The target is the GcrA cell cycle regulator from Pseudomonadota.

Target sequence: MSSLPKDDIVWLWNTTKLSAGQIAMKYKTTKGTVLGIIHRDPRSKPRKPPSQLQQAKRRIAALEKEVKRLQELEASLARKPARMEWKAAA

Starting antibody Fv, numbered sequentially along each chain: VH: EVQLVESGGGLVQPGGSLRLSCAASGFTFSDYYMHWVRQAPGKGLEWVARIAKDGEYTRYADSVKGRFTISADTSKNTAYLQMNSLRAEDTAVYYCARQILAPNGDDQALDYWGQGTLVTVSS VL: DIQMTQSPSSLSASVGDRVTITCRASQDISSYGSGDLAWYQQKPGKAPKLLIYWASTLQSGVPSRFSGSGSGTDFTLTISSLQPEDFATYYCQQNLATPFTFGQGTKVEIK

Structure prediction before any mutation:
Amino acid sequence: MSSLPKDDIVWLWNTTKLSAGQIAMKYKTTKGTVLGIIHRDPRSKPRKPPSQLQQAKRRIAALEKEVKRLQELEASLARKPARMEWKAAA
Amino acid sequence: EVQLVESGGGLVQPGGSLRLSCAASGFTFSDYYMHWVRQAPGKGLEWVARIAKDGEYTRYADSVKGRFTISADTSKNTAYLQMNSLRAEDTAVYYCARQILAPNGDDQALDYWGQGTLVTVSS
Amino acid sequence: DIQMTQSPSSLSASVGDRVTITCRASQDISSYGSGDLAWYQQKPGKAPKLLIYWASTLQSGVPSRFSGSGSGTDFTLTISSLQPEDFATYYCQQNLATPFTFGQGTKVEIK
Repeated sequence: MSSLPKDDIVWLWNTTKLSAGQIAMKYKTTKGTVLGIIHRDPRSKPRKPPSQLQQAKRRIAALEKEVKRLQELEASLARKPARMEWKAAA
Repeated sequence: EVQLVESGGGLVQPGGSLRLSCAASGFTFSDYYMHWVRQAPGKGLEWVARIAKDGEYTRYADSVKGRFTISADTSKNTAYLQMNSLRAEDTAVYYCARQILAPNGDDQALDYWGQGTLVTVSS
Repeated sequence: DIQMTQSPSSLSASVGDRVTITCRASQDISSYGSGDLAWYQQKPGKAPKLLIYWASTLQSGVPSRFSGSGSGTDFTLTISSLQPEDFATYYCQQNLATPFTFGQGTKVEIK
């Protein structure tokens, strides 16, 4: 689409770790188109190749996903007892 | 225990200025992106602006672009909305809201909102 | 800009009823097989409260009677058994592209 939201594409590039391919998938365009937008926009931040820190962050994200799954299971088990009665805070 | 408390609203004449503050507590402020959303009396919600934590990545609704500036001071856990050249159509309750932390950072839903501060722009 | 249109503008229903609110985007807001759509509840004099994000994901602490569905341009919020505390105005919001526009709202009244 000629009306791709270039500002939002650059935002995701600058504020997340999403790949150009993932951003392309989100906006239903191609990786090449996203890379072109990022390259031409002076607001775009450079990215570095994956490092040992990047690899550690990927492992941390996987573990955080597993923790979230276990927390949801724990919350489900906690709901089997009678629910706590909550009073509204004014 | 997440809290967002807006302040700085009031009555102002057209062409005037106001600065809104959003004091945050109960979470690590520097981990979140902040938004401002407004609601004219009896009307629906209108997104106004968002900011990344360092101020370099701001975005505004066209209706306020060039007149409003969103900013943040992480040392004070506070977001701001500087409103200049105010018009009658800017009359609204202004909410600050916190963007949800999505696993990939690619969802911008607003999971906590302040109680709002009223801005009235009237001759 | 992406326009969001809610239907109906208002409805009146009894406690226990199944309530359905729809939201239509002026362009496809799908993302990864779902959508960049949130639902909010707002009670009179109060700030909005997030119910659903990413079209169908229930926010923590929101009762399971609320659910979201849809993709592409058409999205639905469903309340499976309306409760007295569900009297409110409901808004959808797209967050695919700025400005992150809201629907005009749907007021739900209890008969």

All structures and changes in binding described here are predictions, not measurements.

## Mutant 1

Heavy Asp106Gly removes a CDR-H3 side chain that rests against target Leu18, at a position whose backbone hydrogen-bonds to target Lys26. Computed binding goes down sharply. No reliable complex emerges, but glycine probably sacrifices the packing and loosens the loop.

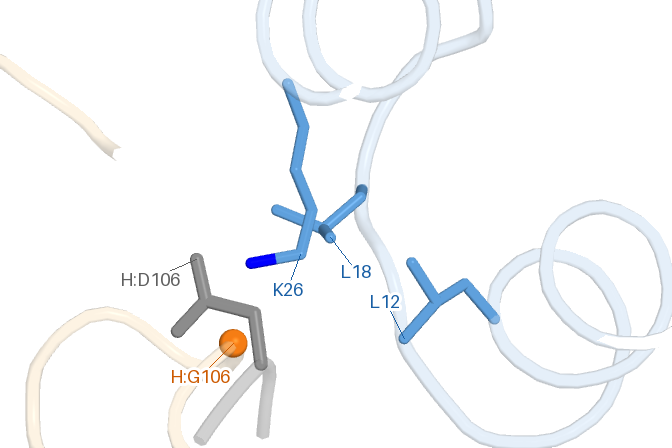
Heavy Asp106Gly near target Leu12, Leu18 and Lys26, with the old residue gray, the new one orange and the target's residues blue. These views use one predicted model apiece and draw its polar contacts as dashes; the text goes by what most predictions agree on, which may be fewer bonds.

## Mutant 2

Heavy Arg50Ile replaces a CDR-H2 arginine that forms a salt bridge with target Asp8 and lies against target Trp11. Predicted affinity is lower. The binding mode is uncertain, though isoleucine's inability to pair with the aspartate is a likely cause.

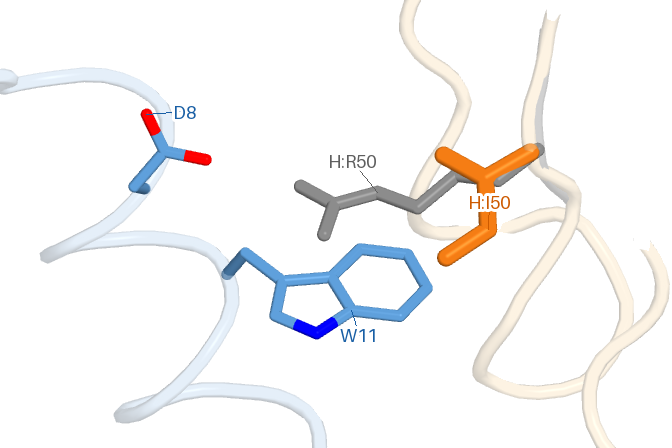
Heavy Arg50Ile beside target Asp8 and Trp11.

## Mutant 3

Light Asp28Gln and Ser30Glu alter CDR-L1, where the aspartate touches target Lys28 and the serine grazes target Lys26 and Lys28. Computed binding goes down. Without a dependable structure, neither replacement can be singled out; the relocated negative charge may suit these lysines less well.

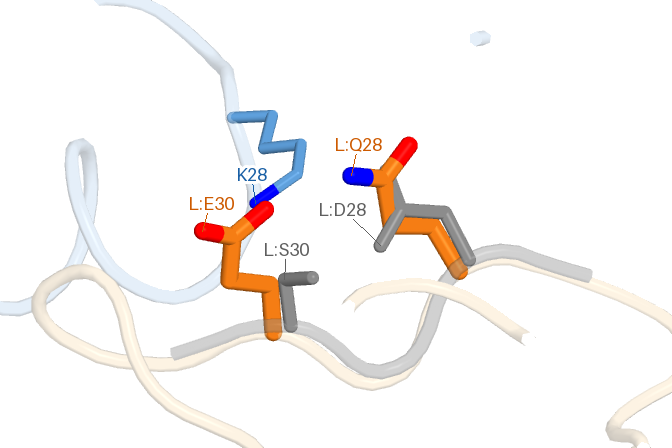
Light Asp28Gln and Ser30Glu near target Lys28.

## Mutant 4

Heavy Arg50Phe puts an aromatic ring where arginine meets target Asp8 and Trp11. Predicted affinity is much lower, and the antibody has no clear placement. Any stacking the ring could offer apparently fails to make up for the salt bridge.

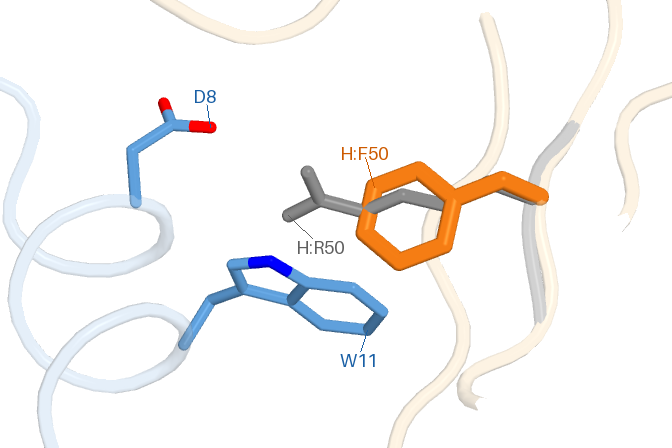
Heavy Arg50Phe beside target Asp8 and Trp11.

## Mutant 5

Heavy Tyr33Asp replaces a CDR-H1 tyrosine that contacts target Trp11 and Thr15 and hydrogen-bonds to the latter's backbone. Computed binding goes up, making this the best design so far.

The aspartate only brushes target Trp11, and the antibody shifts. Heavy Asp106 now packs against target Lys26 and light Leu96 against target Met1, while light Ser31 loses its hydrogen bond to that lysine. The local contacts do not explain the gain, which may come from the repositioning.

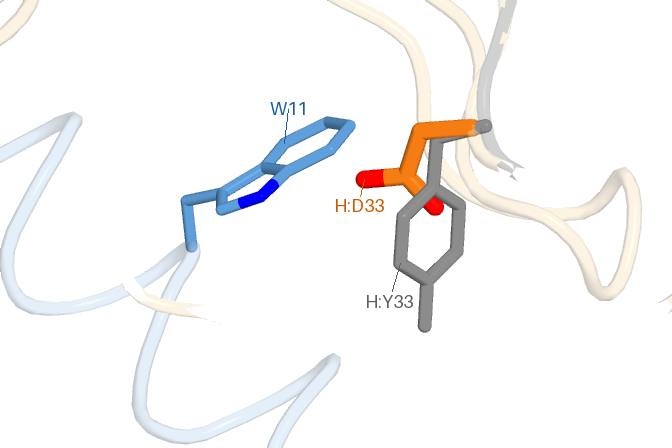
Heavy Tyr33Asp next to target Trp11.

## Mutant 6

Heavy Ile51Ser and Tyr57Pro come together in CDR-H2. The isoleucine scarcely reaches target Trp11, whereas the tyrosine covers target Trp11, Asn14 and Thr15. Predicted affinity is far lower, with no trustworthy complex. Proline may strip away packing and distort the loop, although losing the isoleucine could also weaken the loop's support.

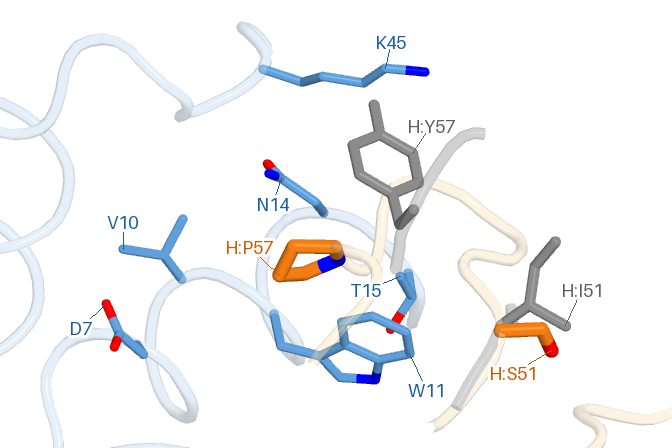
Heavy Ile51Ser and Tyr57Pro with target Trp11, Asn14, Thr15 and their neighbors.

## Mutant 7

Heavy Ala52Ser adds a hydroxyl to a small side chain lying against target Trp11. Predicted affinity is higher, and the replacement is kept. Serine holds the same contact, and light Ser31 regains its hydrogen bond to target Lys26. A subtle change in seating may be responsible, since the hydroxyl shows no new target partner.

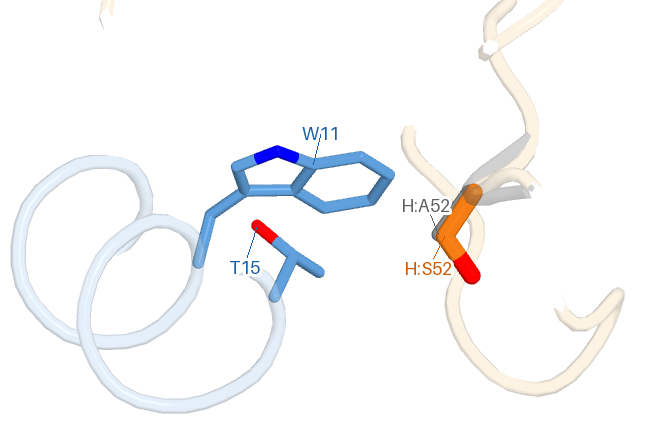
Heavy Ala52Ser beside target Trp11 and Thr15.

## Mutant 8

Heavy Arg50Trp and Arg59Leu remove two arginines that touch target Trp11. The first also pairs with target Asp8; the second hydrogen-bonds to the backbone of target Asp7 and sits near the like-charged target Arg43. Computed binding goes down steeply. The structure is uncertain, but losing both positive charges beside the aspartates probably outweighs any relief from repulsion.

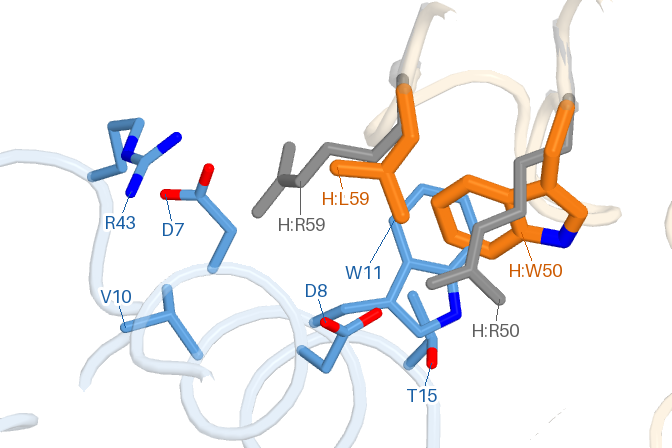
Heavy Arg50Trp and Arg59Leu around target Asp7, Asp8, Trp11 and Arg43.

## Mutant 9

Heavy Asp33His and light Ser30Asn change residues in marginal contact, the former with target Trp11 and the latter with target Lys26 and Lys28. Computed binding goes up, and both are carried forward.

Histidine settles against target Trp11 and Thr15, while the asparagine stays peripheral. Heavy Arg59 trades its backbone hydrogen bond and tryptophan contact for a salt bridge with target Asp7, heavy Gln108 reaches target Trp11, and heavy Tyr57 leaves target Thr15. The restored ring is a plausible contributor, but its effect is not isolated.

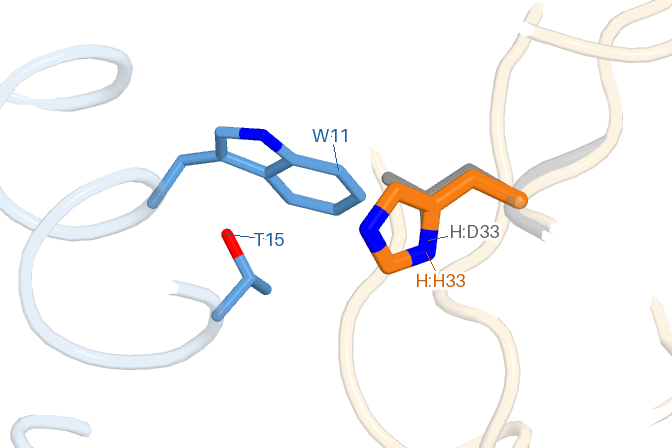
Heavy Asp33His with target Trp11 and Thr15.

## Mutant 10

Heavy Arg50Leu offers an aliphatic side chain in place of the arginine contacting target Asp8 and Trp11. The result is a much lower predicted affinity and no reliable binding mode. Like isoleucine and phenylalanine, leucine cannot form the salt bridge, suggesting that hydrophobic bulk is insufficient here.

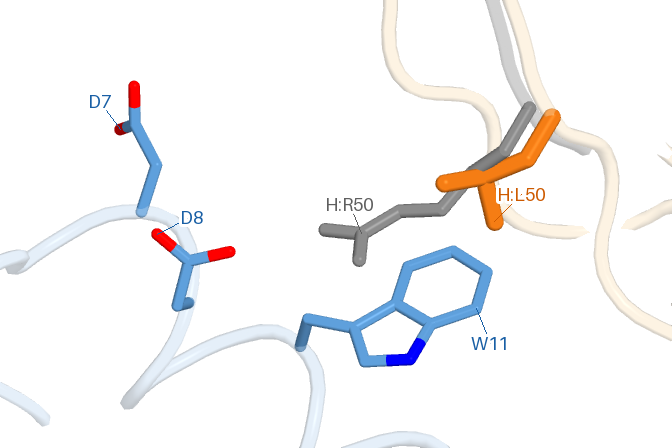
Heavy Arg50Leu near target Asp7, Asp8 and Trp11.

## Mutant 11

Light Thr98Gln and Phe100Leu alter CDR-L3. The threonine packs against target Asp8 and hydrogen-bonds to it through both backbone and side chain; the phenylalanine just skims it. Computed binding goes down a long way.

Glutamine retains the packing and backbone bond but lacks the side-chain bond, and leucine makes no lasting contact. The antibody shifts, with heavy Tyr57 regaining target Thr15 and heavy Gln108 leaving target Trp11. The missing hydroxyl may matter, though either replacement could contribute.

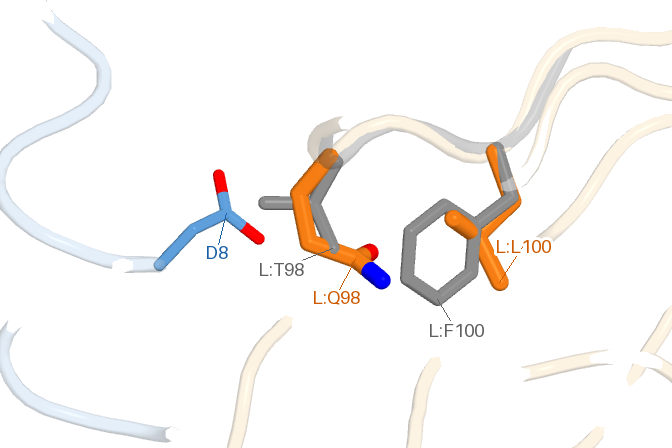
Light Thr98Gln and Phe100Leu beside target Asp8.

## Mutant 12

Heavy Ser52Asp changes a residue touching target Trp11, while light Tyr53Trp changes a framework residue with no persistent target contact. Predicted affinity is about the same, so neither is kept. Aspartate preserves the contact and the new tryptophan gains none, which may explain the indifference.

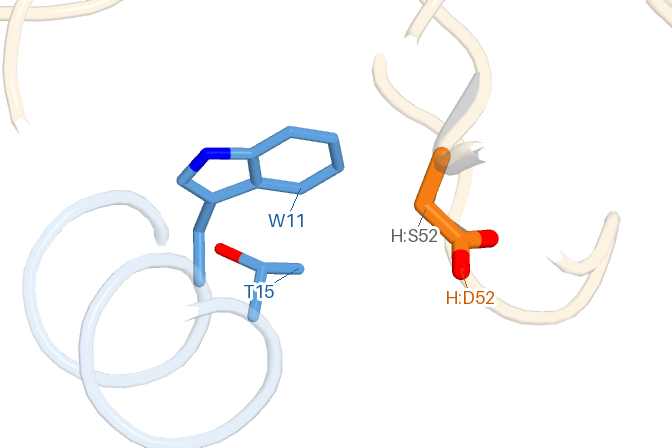
Heavy Ser52Asp near target Trp11 and Thr15.

## Mutant 13

Heavy Tyr57Leu replaces a ring resting on target Trp11 and Asn14, and heavy Asp106Trp replaces the residue that contacts target Leu18 and bonds through its backbone to target Lys26. Predicted affinity is higher, and the pair enters the best design so far.

Leucine keeps both contacts and adds target Arg43. Tryptophan spans target Leu18 and Lys26, without the backbone bond. Heavy Gln108 gains a hydrogen bond to target Trp11, and light Asp28 and Tyr32 pack against target Lys28 and Gln22 respectively, while heavy Asn104 leaves target Leu18. Broader nonpolar packing at heavy position 106 would fit the earlier loss with glycine, but the credit cannot be divided.

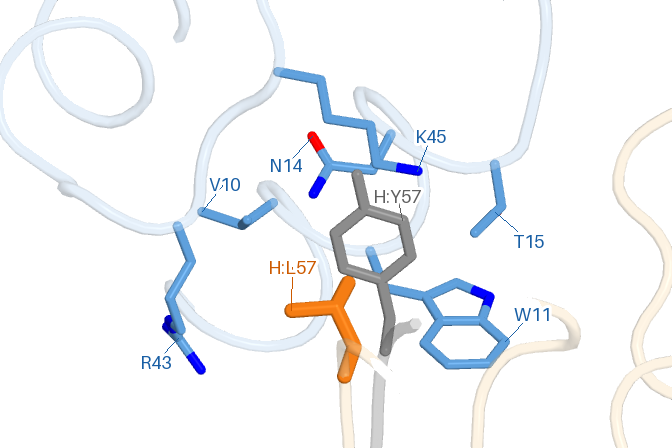
Heavy Tyr57Leu among target Trp11, Asn14, Arg43 and nearby residues.

## Mutant 14

Heavy Arg59Lys changes the salt-bridge partner of target Asp7, and heavy Gly105Arg adds a side chain where glycine grazes target Thr16. Computed binding is essentially unchanged, and neither is retained. Lysine preserves the bridge. With the antibody shifted, the new arginine pairs with target Glu66 but also lies against target Arg69, so attraction and repulsion may cancel.

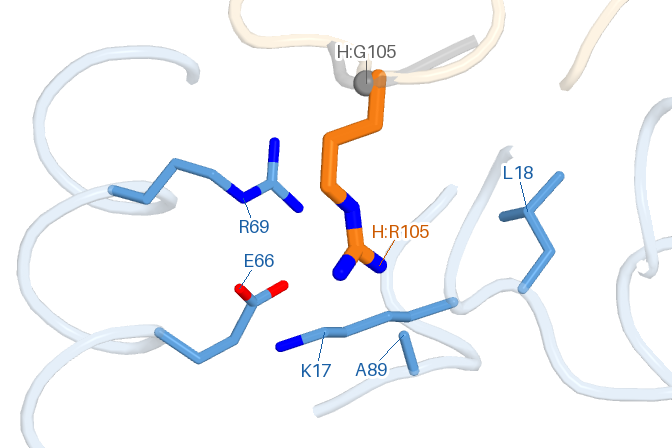
Heavy Gly105Arg with target Lys17, Leu18, Glu66 and Arg69.

## Mutant 15

Light Thr98Tyr enlarges the residue that grips target Asp8 with both backbone and hydroxyl. Computed binding goes down sharply. Tyrosine, like glutamine, keeps the packing and backbone bond but loses the side-chain bond. Heavy Arg59 takes over the bridge to target Asp8 from heavy Arg50, while heavy Gln108 and light Ala97 lose packing against target Trp11 and Pro5 respectively. Threonine's short reach probably places its hydroxyl where longer side chains cannot bond.

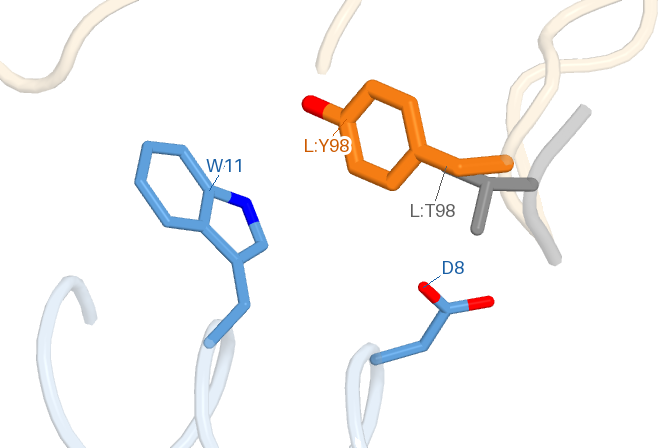
Light Thr98Tyr beside target Asp8 and Trp11.

## Mutant 16

Light Asp28Ala removes a carboxylate that now forms a salt bridge with target Lys28. Predicted affinity hardly moves, and the aspartate stays. Alanine makes only glancing contact, and light Tyr32 loses its packing against target Lys26. This bridge may be worth little because water competes for both charges.

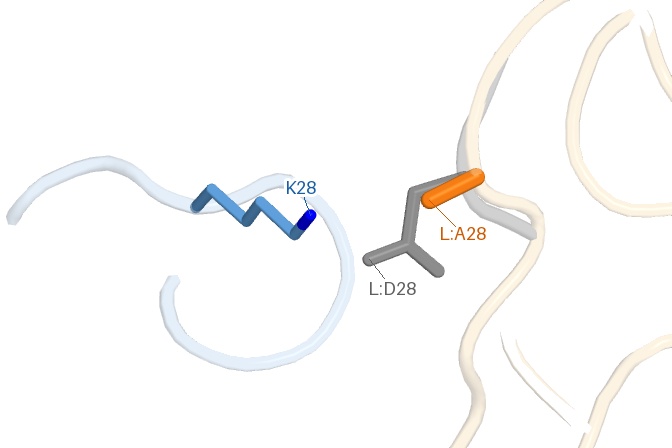
Light Asp28Ala next to target Lys28.

## Mutant 17

Heavy Leu57Glu puts a charge where leucine touches target Trp11, Asn14 and Arg43, while heavy Arg59Ile replaces the arginine paired with target Asp7. Predicted affinity is far lower.

Glutamate gains a hydrogen bond to target Asn14 and a salt bridge to target Lys45, and isoleucine touches target Asp7 and Trp11. However, the arginine's bridge is gone, heavy Trp106 leaves target Lys26, and heavy Gln108 loses its bond to target Trp11. These losses apparently outweigh the gains, though neither replacement is tested alone.

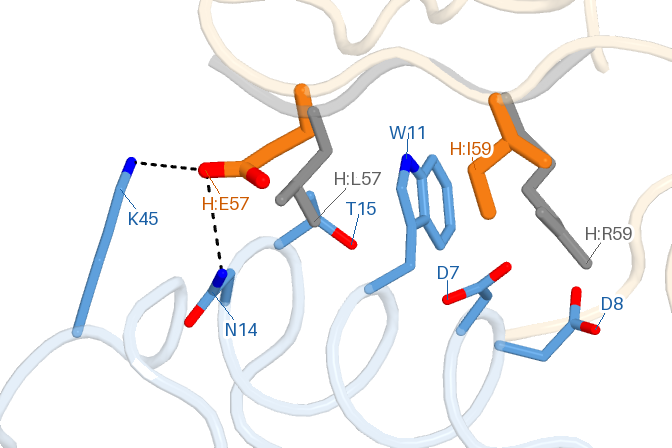
Heavy Leu57Glu and Arg59Ile with target Asp7, Trp11, Asn14 and Lys45.

## Mutant 18

Heavy Ile51Asn puts a polar side chain at a position that only brushes target Trp11. Computed binding stays about level, and isoleucine is retained. Asparagine is equally marginal, suggesting that this position contributes little directly.

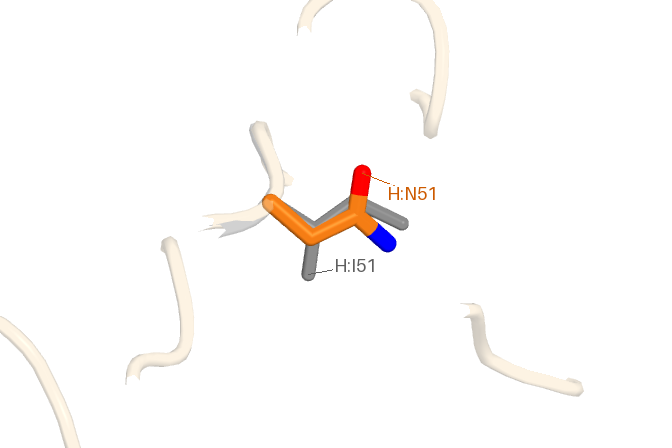
Heavy Ile51Asn, with no target residue close enough to draw.

## The resulting design

The best design overall is mutant 13, with a predicted affinity far higher than the starting antibody's. It carries heavy Tyr33His (by way of aspartate), Ala52Ser, Tyr57Leu and Asp106Trp, plus light Ser30Asn.

Final sequence: VH: EVQLVESGGGLVQPGGSLRLSCAASGFTFSDYHMHWVRQAPGKGLEWVARISKDGELTRYADSVKGRFTISADTSKNTAYLQMNSLRAEDTAVYYCARQILAPNGWDQALDYWGQGTLVTVSS VL: DIQMTQSPSSLSASVGDRVTITCRASQDINSYGSGDLAWYQQKPGKAPKLLIYWASTLQSGVPSRFSGSGSGTDFTLTISSLQPEDFATYYCQQNLATPFTFGQGTKVEIK

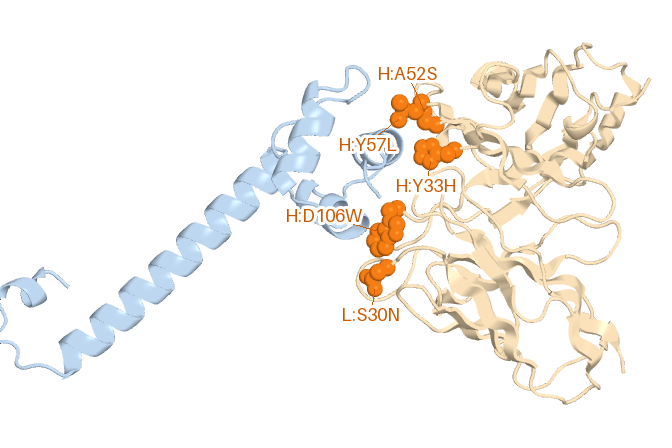
The final complex, with the target pale blue, the antibody pale orange and side chains that differ from the start as orange spheres.

The predictions favor positive charge and precise hydrogen bonding at the target's acidic pair: heavy Arg50 and light Thr98 for target Asp8, and arginine or probably lysine at heavy position 59 for target Asp7. Around target Trp11, the favored combination is heavy His33, Leu57 and Gln108, with a small polar residue at heavy position 52.

Target Leu18 and Lys26 appear to suit broad aromatic surfaces, supplied by heavy Trp106 and light Tyr32. Light Ser31 and Asp36 give that lysine polar partners, and light Leu96 covers it and target Tyr27. Heavy position 51 and light position 28 seem more tolerant.

The predictions argue against hydrophobic residues at heavy position 50, longer side chains at light position 98 and glycine at heavy position 106. Less certainly, because the evidence comes from paired replacements, they also disfavor proline or glutamate at heavy position 57 and losing the positive charge at heavy position 59.